The binder covered a surface of a Knr4/Smi1-like domain-containing protein from Betaproteobacteria that is built mostly from loops, with a stretch of helix and a few strand residues alongside. It is a mixed patch, with aromatic side chains lying among charged and polar ones.

Target sequence: MTSTLHDLQRVRLASGAPVAACRAALDAAAGHVADAIDLLARQSAAASAPDLFDGTDWFTGPPLARSALHAAQQALGFRFPAAYAELLLMTRNGGSVRRPCFAVDRPTSWATDHIAITGIRGIGGKHGIDIATEHAIHADWGYPSWGFVFAETPTAGHTVVMFDYRACGPEGEPGVVWVDTYGDEPEVIALAPDFTAFLAGLRDADTFGGRA

The starting design was a 93-residue minibinder that met this surface mainly through its β-strands.

Starting sequence: MKFLDLRDPKIKEEVKEEVEKILKEKGLEIEFEFDAAKKNADVIVKVKKPVDLFEYGSRIVEIKGKKAKMIYGITYLPEDNEVLVNVKVKELD

In silico complex, binder last:
Amino acid sequence: MTSTLHDLQRVRLASGAPVAACRAALDAAAGHVADAIDLLARQSAAASAPDLFDGTDWFTGPPLARSALHAAQQALGFRFPAAYAELLLMTRNGGSVRRPCFAVDRPTSWATDHIAITGIRGIGGKHGIDIATEHAIHADWGYPSWGFVFAETPTAGHTVVMFDYRACGPEGEPGVVWVDTYGDEPEVIALAPDFTAFLAGLRDADTFGGRA
Amino acid sequence: MKFLDLRDPKIKEEVKEEVEKILKEKGLEIEFEFDAAKKNADVIVKVKKPVDLFEYGSRIVEIKGKKAKMIYGITYLPEDNEVLVNVKVKELD
Repeated sequence: MTSTLHDLQRVRLASGAPVAACRAALDAAAGHVADAIDLLARQSAAASAPDLFDGTDWFTGPPLARSALHAAQQALGFRFPAAYAELLLMTRNGGSVRRPCFAVDRPTSWATDHIAITGIRGIGGKHGIDIATEHAIHADWGYPSWGFVFAETPTAGHTVVMFDYRACGPEGEPGVVWVDTYGDEPEVIALAPDFTAFLAGLRDADTFGGRA
Repeated sequence: MKFLDLRDPKIKEEVKEEVEKILKEKGLEIEFEFDAAKKNADVIVKVKKPVDLFEYGSRIVEIKGKKAKMIYGITYLPEDNEVLVNVKVKELD
């Protein structure tokens, strides 16, 4: 908490939001008044959030300021896919998904014909990317360095879903891969050509339940 | 750095003791299934209520008299009302 009473009042007058919300927005914006005002306006607009998330806030980080997203890109060394950044800024800073399964055309360590995710990671919060520790987690778990983990799976770290920047470079539009670290070397399976296609491919578990 | 083989009975026993400390700190039952493989172990804990557990963690432990880094992931599995812990152990030198 680094906000001043002057800054808090500026945010309150500009946004019309309750004092508690203004304080939270300023904290999320690292004291940047303009970012806090923008964050509060985007929260108000998020009432039409897409049917991606399951409606809980279990896996959702605190509201994401644009400055925090920029800092995360610098720390991770990758430009976020535009659709991923837009989701985090305009809809939700991460969240558990309504349709957790994604078809795969070969057996995986999860299932004979699919994988599952827990949710889409945001920036910060209990379940999201902590830029201070993310590189150490990748090193400890053996996740490839050519991208970053944007979705978690219900495997306690054995498998993850990553953006894959090998073909496009760190400022390009990455594909989406599933990474399995059970073996001596990570196994990588392509899931989708980009983030939008990955989201469009998510299915209910019922699609796979009786057949797997 | 090299992963310890968790199938080794002495290593397995000592790692299981360290896992018990983690479970206790998280307020979980210490009665659990422990399934050890070459590089990791899966630990399954039944819970009576949903819990909000999802994290990556690590700690320095002593295994067979030597310091090692125990790396763990924890997640709640709602379909079975279970907590899954995945543990790996790396030598520090």

All structures and effects on binding described here came from computation, not experiment. Each trial altered the working design, the best one so far, and was compared with it.

## Trial 1: positions 56 and 86

Together, Y56F and N86D were predicted to diminish binding and were dropped. Without its hydroxyl, the binder's F56 still lay against target I137 and W141 but lost the hydrogen bonds to Y143 and E152. Binder D86 bonded to the backbone of target A156, G157 and H158. The missing hydroxyl is a plausible cause, though the two changes were not separated.

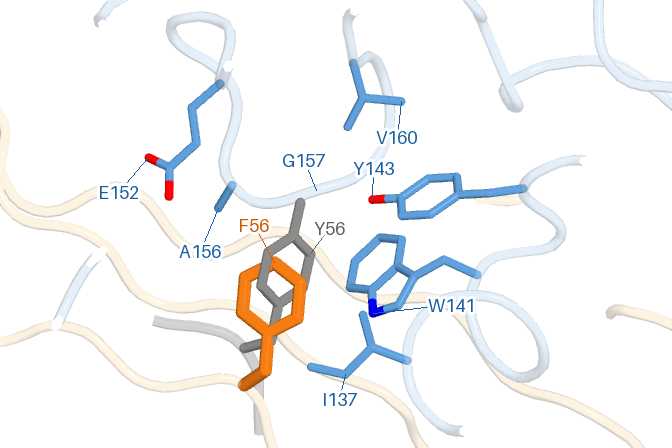
Y56F, with the old side chain in gray, the new one in orange and target residues, including W141, Y143 and E152, in blue. Dashes in these pictures mark polar contacts in a single prediction; some don't hold up in repeat predictions, and the text doesn't count them.

## Trial 2: positions 54 and 75

F54P with T75N ranked worse. The proline touched target W58 and H127 but gave up F59 and E152, and nearby binder D52 lost its hydrogen bonds to target K126 and H127. The asparagine added a bond to the backbone of target A156. Proline suits strands poorly, which may have outweighed that gain.

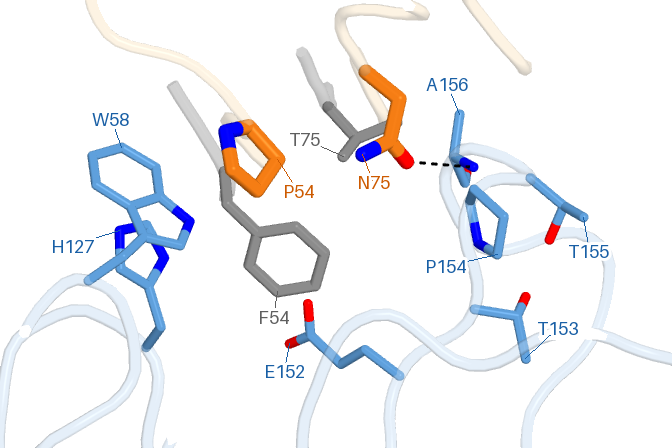
F54P and T75N, with target W58, H127, E152, P154 and A156.

## Trial 3: positions 37 and 84

The pair A37S and L84K was predicted to boost binding, and both entered the working design. The serine reached target Y182 from a loop where alanine had made no steady contact. The lysine kept leucine's contacts with target T155 and A156 and added a hydrogen bond to the P154 backbone. Either change could have been responsible.

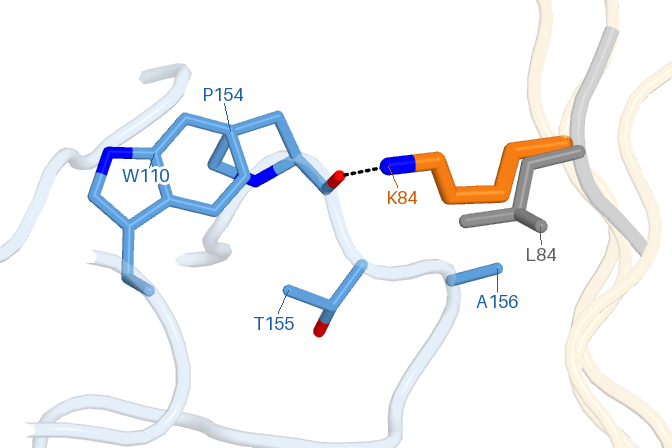
L84K beside target P154, T155 and A156.

## Trial 4: positions 53 and 88

With L53E and K88P, the design ranked far worse. Binder L53 had only grazed target K126, whereas K88 had rested on target W141 and bonded to the T181 backbone. The variant could not be placed reliably on the target, leaving no new contacts to interpret. Proline may have disrupted the fifth strand, but the glutamate cannot be cleared.

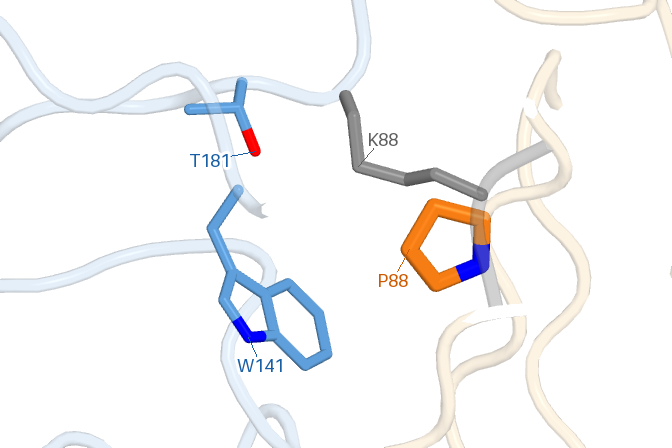
K88P, with target W141 and T181.

## Trial 5: positions 76 and 88

Y76F and K88R ranked better and were carried forward. The phenylalanine settled against target W58, which tyrosine had only brushed. The arginine stayed on target W141 and formed hydrogen bonds to its backbone, to H158 and to T181. A guanidinium group can bridge several partners, so that network may have helped, as may the closer aromatic contact.

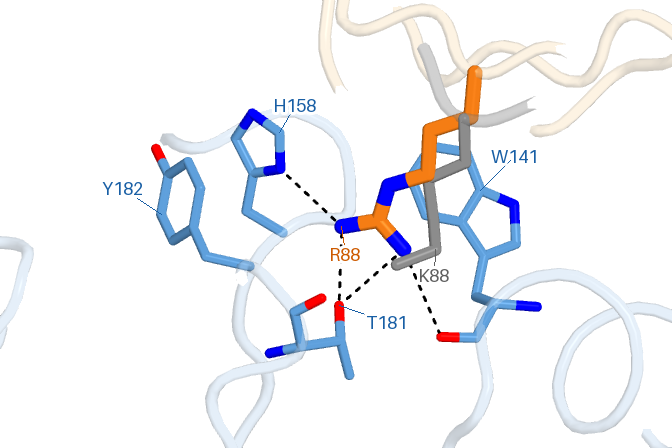
K88R among target W141, H158, T181 and Y182.

## Trial 6: position 74

I74M left predicted binding essentially unchanged and was not kept. Both side chains made only marginal contact with target A156, so the interface probably had little to gain or lose.

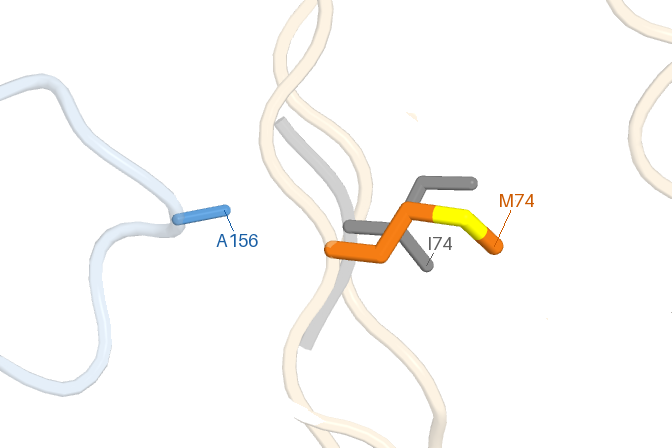
I74M near target A156.

## Trial 7: positions 69 and 71

Combining K69R with I71A was predicted to diminish binding. Arginine preserved the salt bridge to target D140, and alanine still touched D140 and W141, though with less hydrophobic surface to offer. Farther away, binder D52 lost its salt bridge and backbone bond to target K126. Thinner coverage of the tryptophan is a reasonable suspect, but was not isolated.

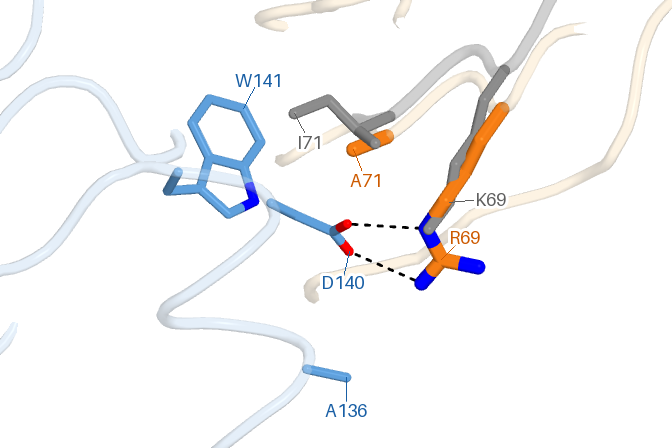
I71A and K69R, with target A136, D140 and W141.

## Trial 8: positions 84 and 86

K84Y plus N86I ranked about level, so the working design stood. Tyrosine took over lysine's contacts with target T155 and A156. Isoleucine occupied asparagine's place against target W141, A156 and H158, but the hydrogen bonds to H158 from binder positions 42, 86 and 88 disappeared. Those bonds were perhaps worth little, or extra nonpolar contact compensated.

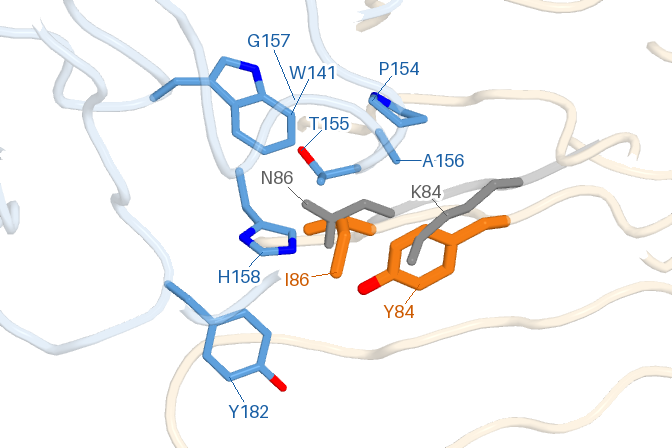
N86I and K84Y, with target W141, T155, A156 and H158.

## Trial 9: position 3

F3Y made no appreciable difference to the ranking and was left behind. With or without a hydroxyl, this binder loop residue scarcely reached target D140.

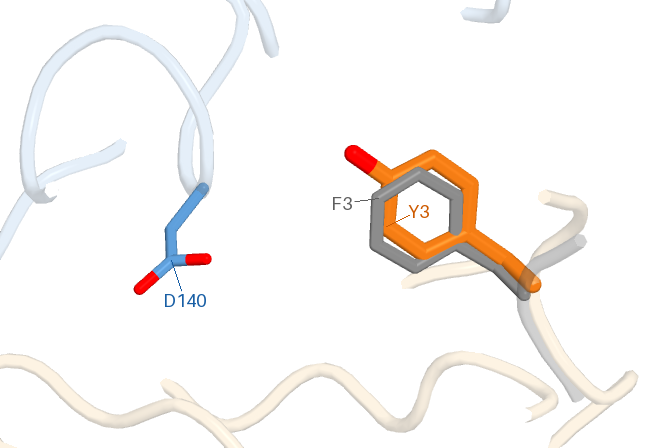
F3Y near target D140.

## Trial 10: position 71

On its own, I71K was predicted to diminish binding sharply. Lysine gained a salt bridge and a backbone hydrogen bond with target D140 but left W141, while binder K90 lost its own bridge to D140. The design seems to have swapped one ion pair for another at the price of a valuable hydrophobic contact.

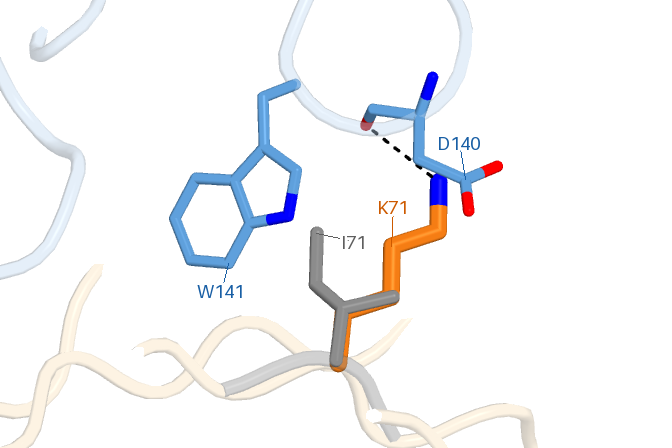
I71K beside target D140 and W141.

## Trial 11: position 42

The ranking held steady with D42H, which was not adopted. Histidine lost aspartate's hydrogen bond to target H158, and binder N40 and N86 also lost contacts with that residue. As in trial 8, the interactions around it appeared forgiving.

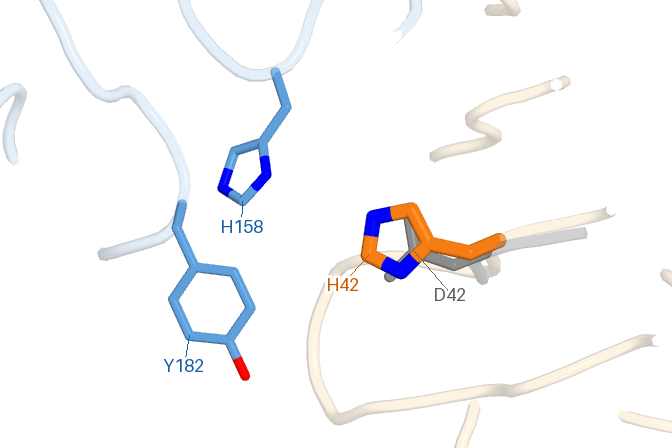
D42H, with target H158 and Y182.

## Trial 12: position 54

F54K was predicted to boost binding and joined the working design. Like phenylalanine, lysine lay along target F59, H127 and E152, but it added a salt bridge to E152, a hydrogen bond to T118 and a backbone bond to H127. Binder Y56 let go of target E152. A greasy stem with a positive tip probably matched this partly aromatic, partly acidic site better than a ring.

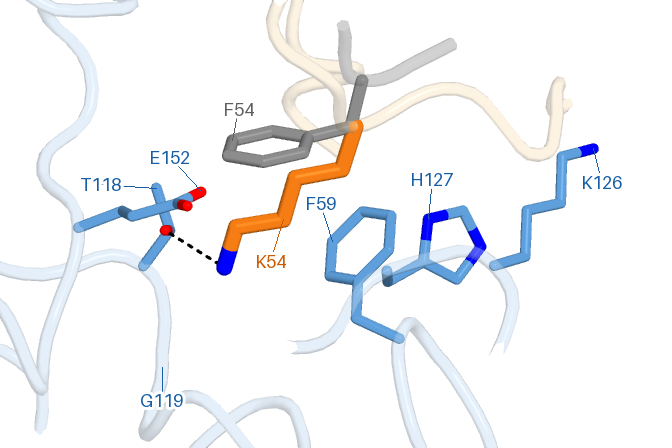
F54K among target F59, T118, H127 and E152.

## Trial 13: position 72

Y72M ranked worse. Neither residue did more than skim target W141, so direct contacts do not explain the result. Binder Y56 regained contact with target E152 but lost its packing and hydrogen bond with Y143, which suggests an indirect effect.

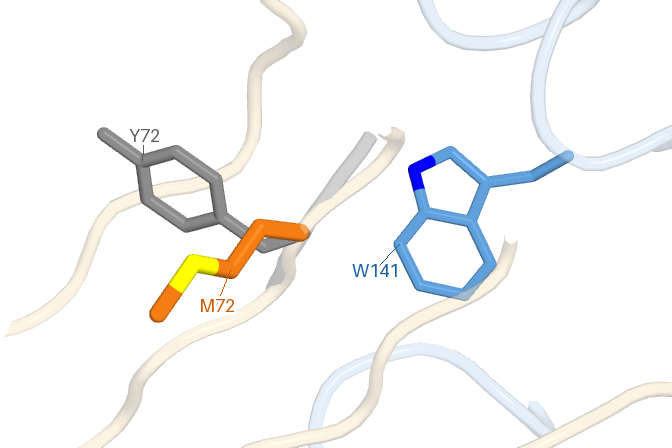
Y72M near target W141.

## Trial 14: position 40

N40T was neutral for predicted binding and was set aside. Asparagine had touched and hydrogen-bonded to target H158, whereas threonine leaned on Y182 instead, apparently an even trade.

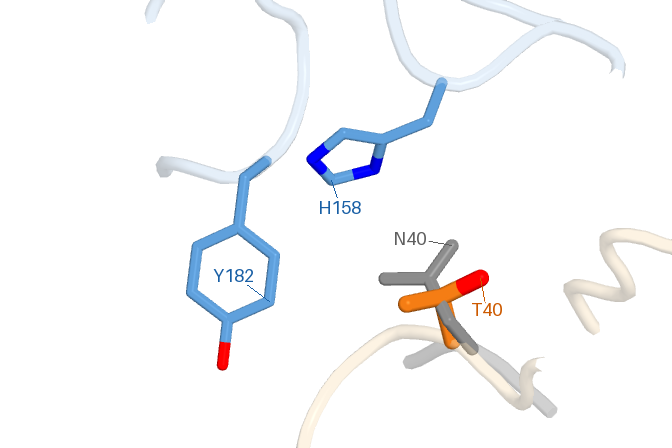
N40T, with target H158 and Y182.

## Trial 15: position 42

D42N ranked alongside the working design without replacing it. The amide kept the hydrogen bond to target H158. Taken with D42H, this suggests that the negative charge here mattered little.

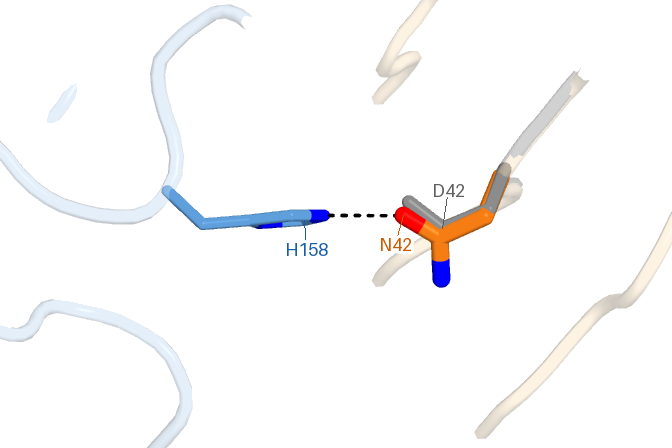
D42N beside target H158.

## Trial 16: position 56

Predicted binding stayed about the same with Y56W, and tyrosine was retained. Tryptophan preserved the contacts with target I137, W141 and Y143, including the hydrogen bond to Y143, and also reached R121 and E152. Binder K54 lost its salt bridge to target E152, possibly cancelling any benefit of the larger ring.

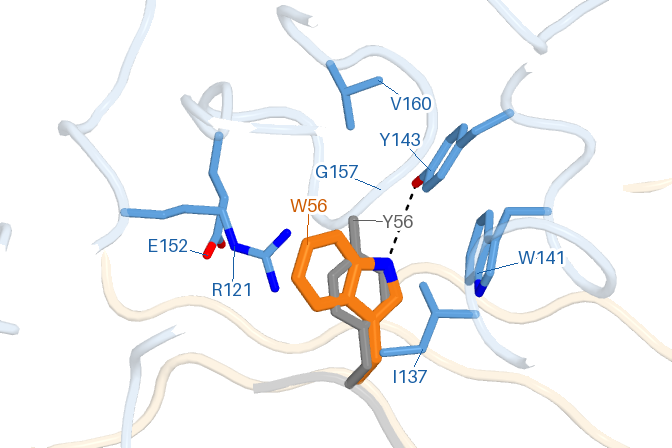
Y56W among target R121, I137, W141, Y143 and E152.

## Trial 17: positions 72 and 77

Y72R together with L77Y ranked far worse. Binder position 72 remained at the fringe of target W141, while Y77 kept leucine's contact with target P154 and added T118. Binder P50, D52 and K54 lost interactions with target W58, H127 and F59, respectively. Given trial 13, removing Y72 may have contributed, though the bulkier residue at 77 could also have shifted the fit.

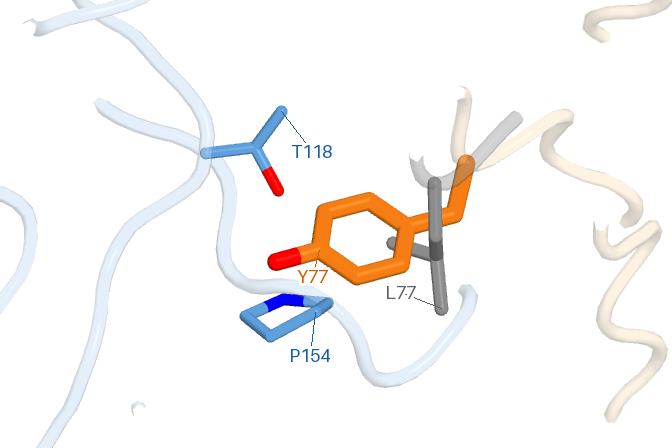
L77Y beside target T118 and P154.

## The final design

The best design was the one from trial 12, carrying A37S, F54K, Y76F, L84K and K88R. It ranked far better than the start, and its interface was modelled with confidence.

Final sequence: MKFLDLRDPKIKEEVKEEVEKILKEKGLEIEFEFDASKKNADVIVKVKKPVDLKEYGSRIVEIKGKKAKMIYGITFLPEDNEVKVNVRVKELD

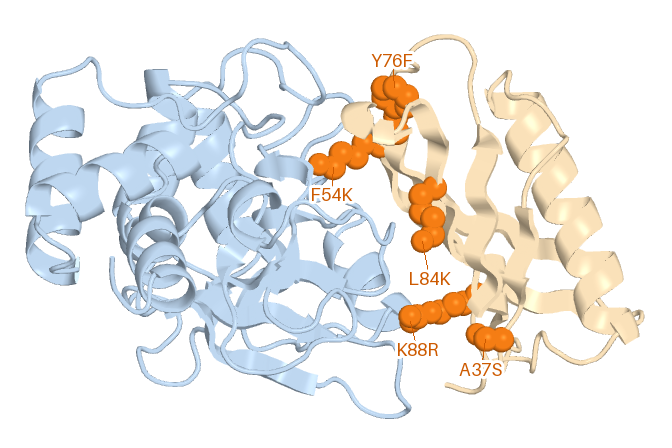
The final complex, with the target in pale blue, the binder in pale orange and side chains that differ from the start as orange spheres.

## What this target wants

The predictions favor a binder that covers target W141 and surrounds it with polar partners. On the binder, that meant a substantial hydrophobic side chain at 71 and, at 56, an aromatic one able to hydrogen-bond to target Y143, either tyrosine or tryptophan. Binder K69 and K90 paired with target D140. Lysine at binder position 54, facing target E152, was the only improvement traced to a single change, and nearby D52 engaged target K126 and H127.

The predictions also favor binder R88 across target W141, H158 and T181, binder F76 against target W58, and binder K84 by target A156, although each arrived with another change. Binder positions 40, 42 and 86, around target H158, tolerated substitution. The changes to avoid are a charge at 71 and replacement of Y72, and, on the weaker evidence of paired changes, shrinking 71, removing the hydrogen-bonding group at 56 or putting proline in the interface strands.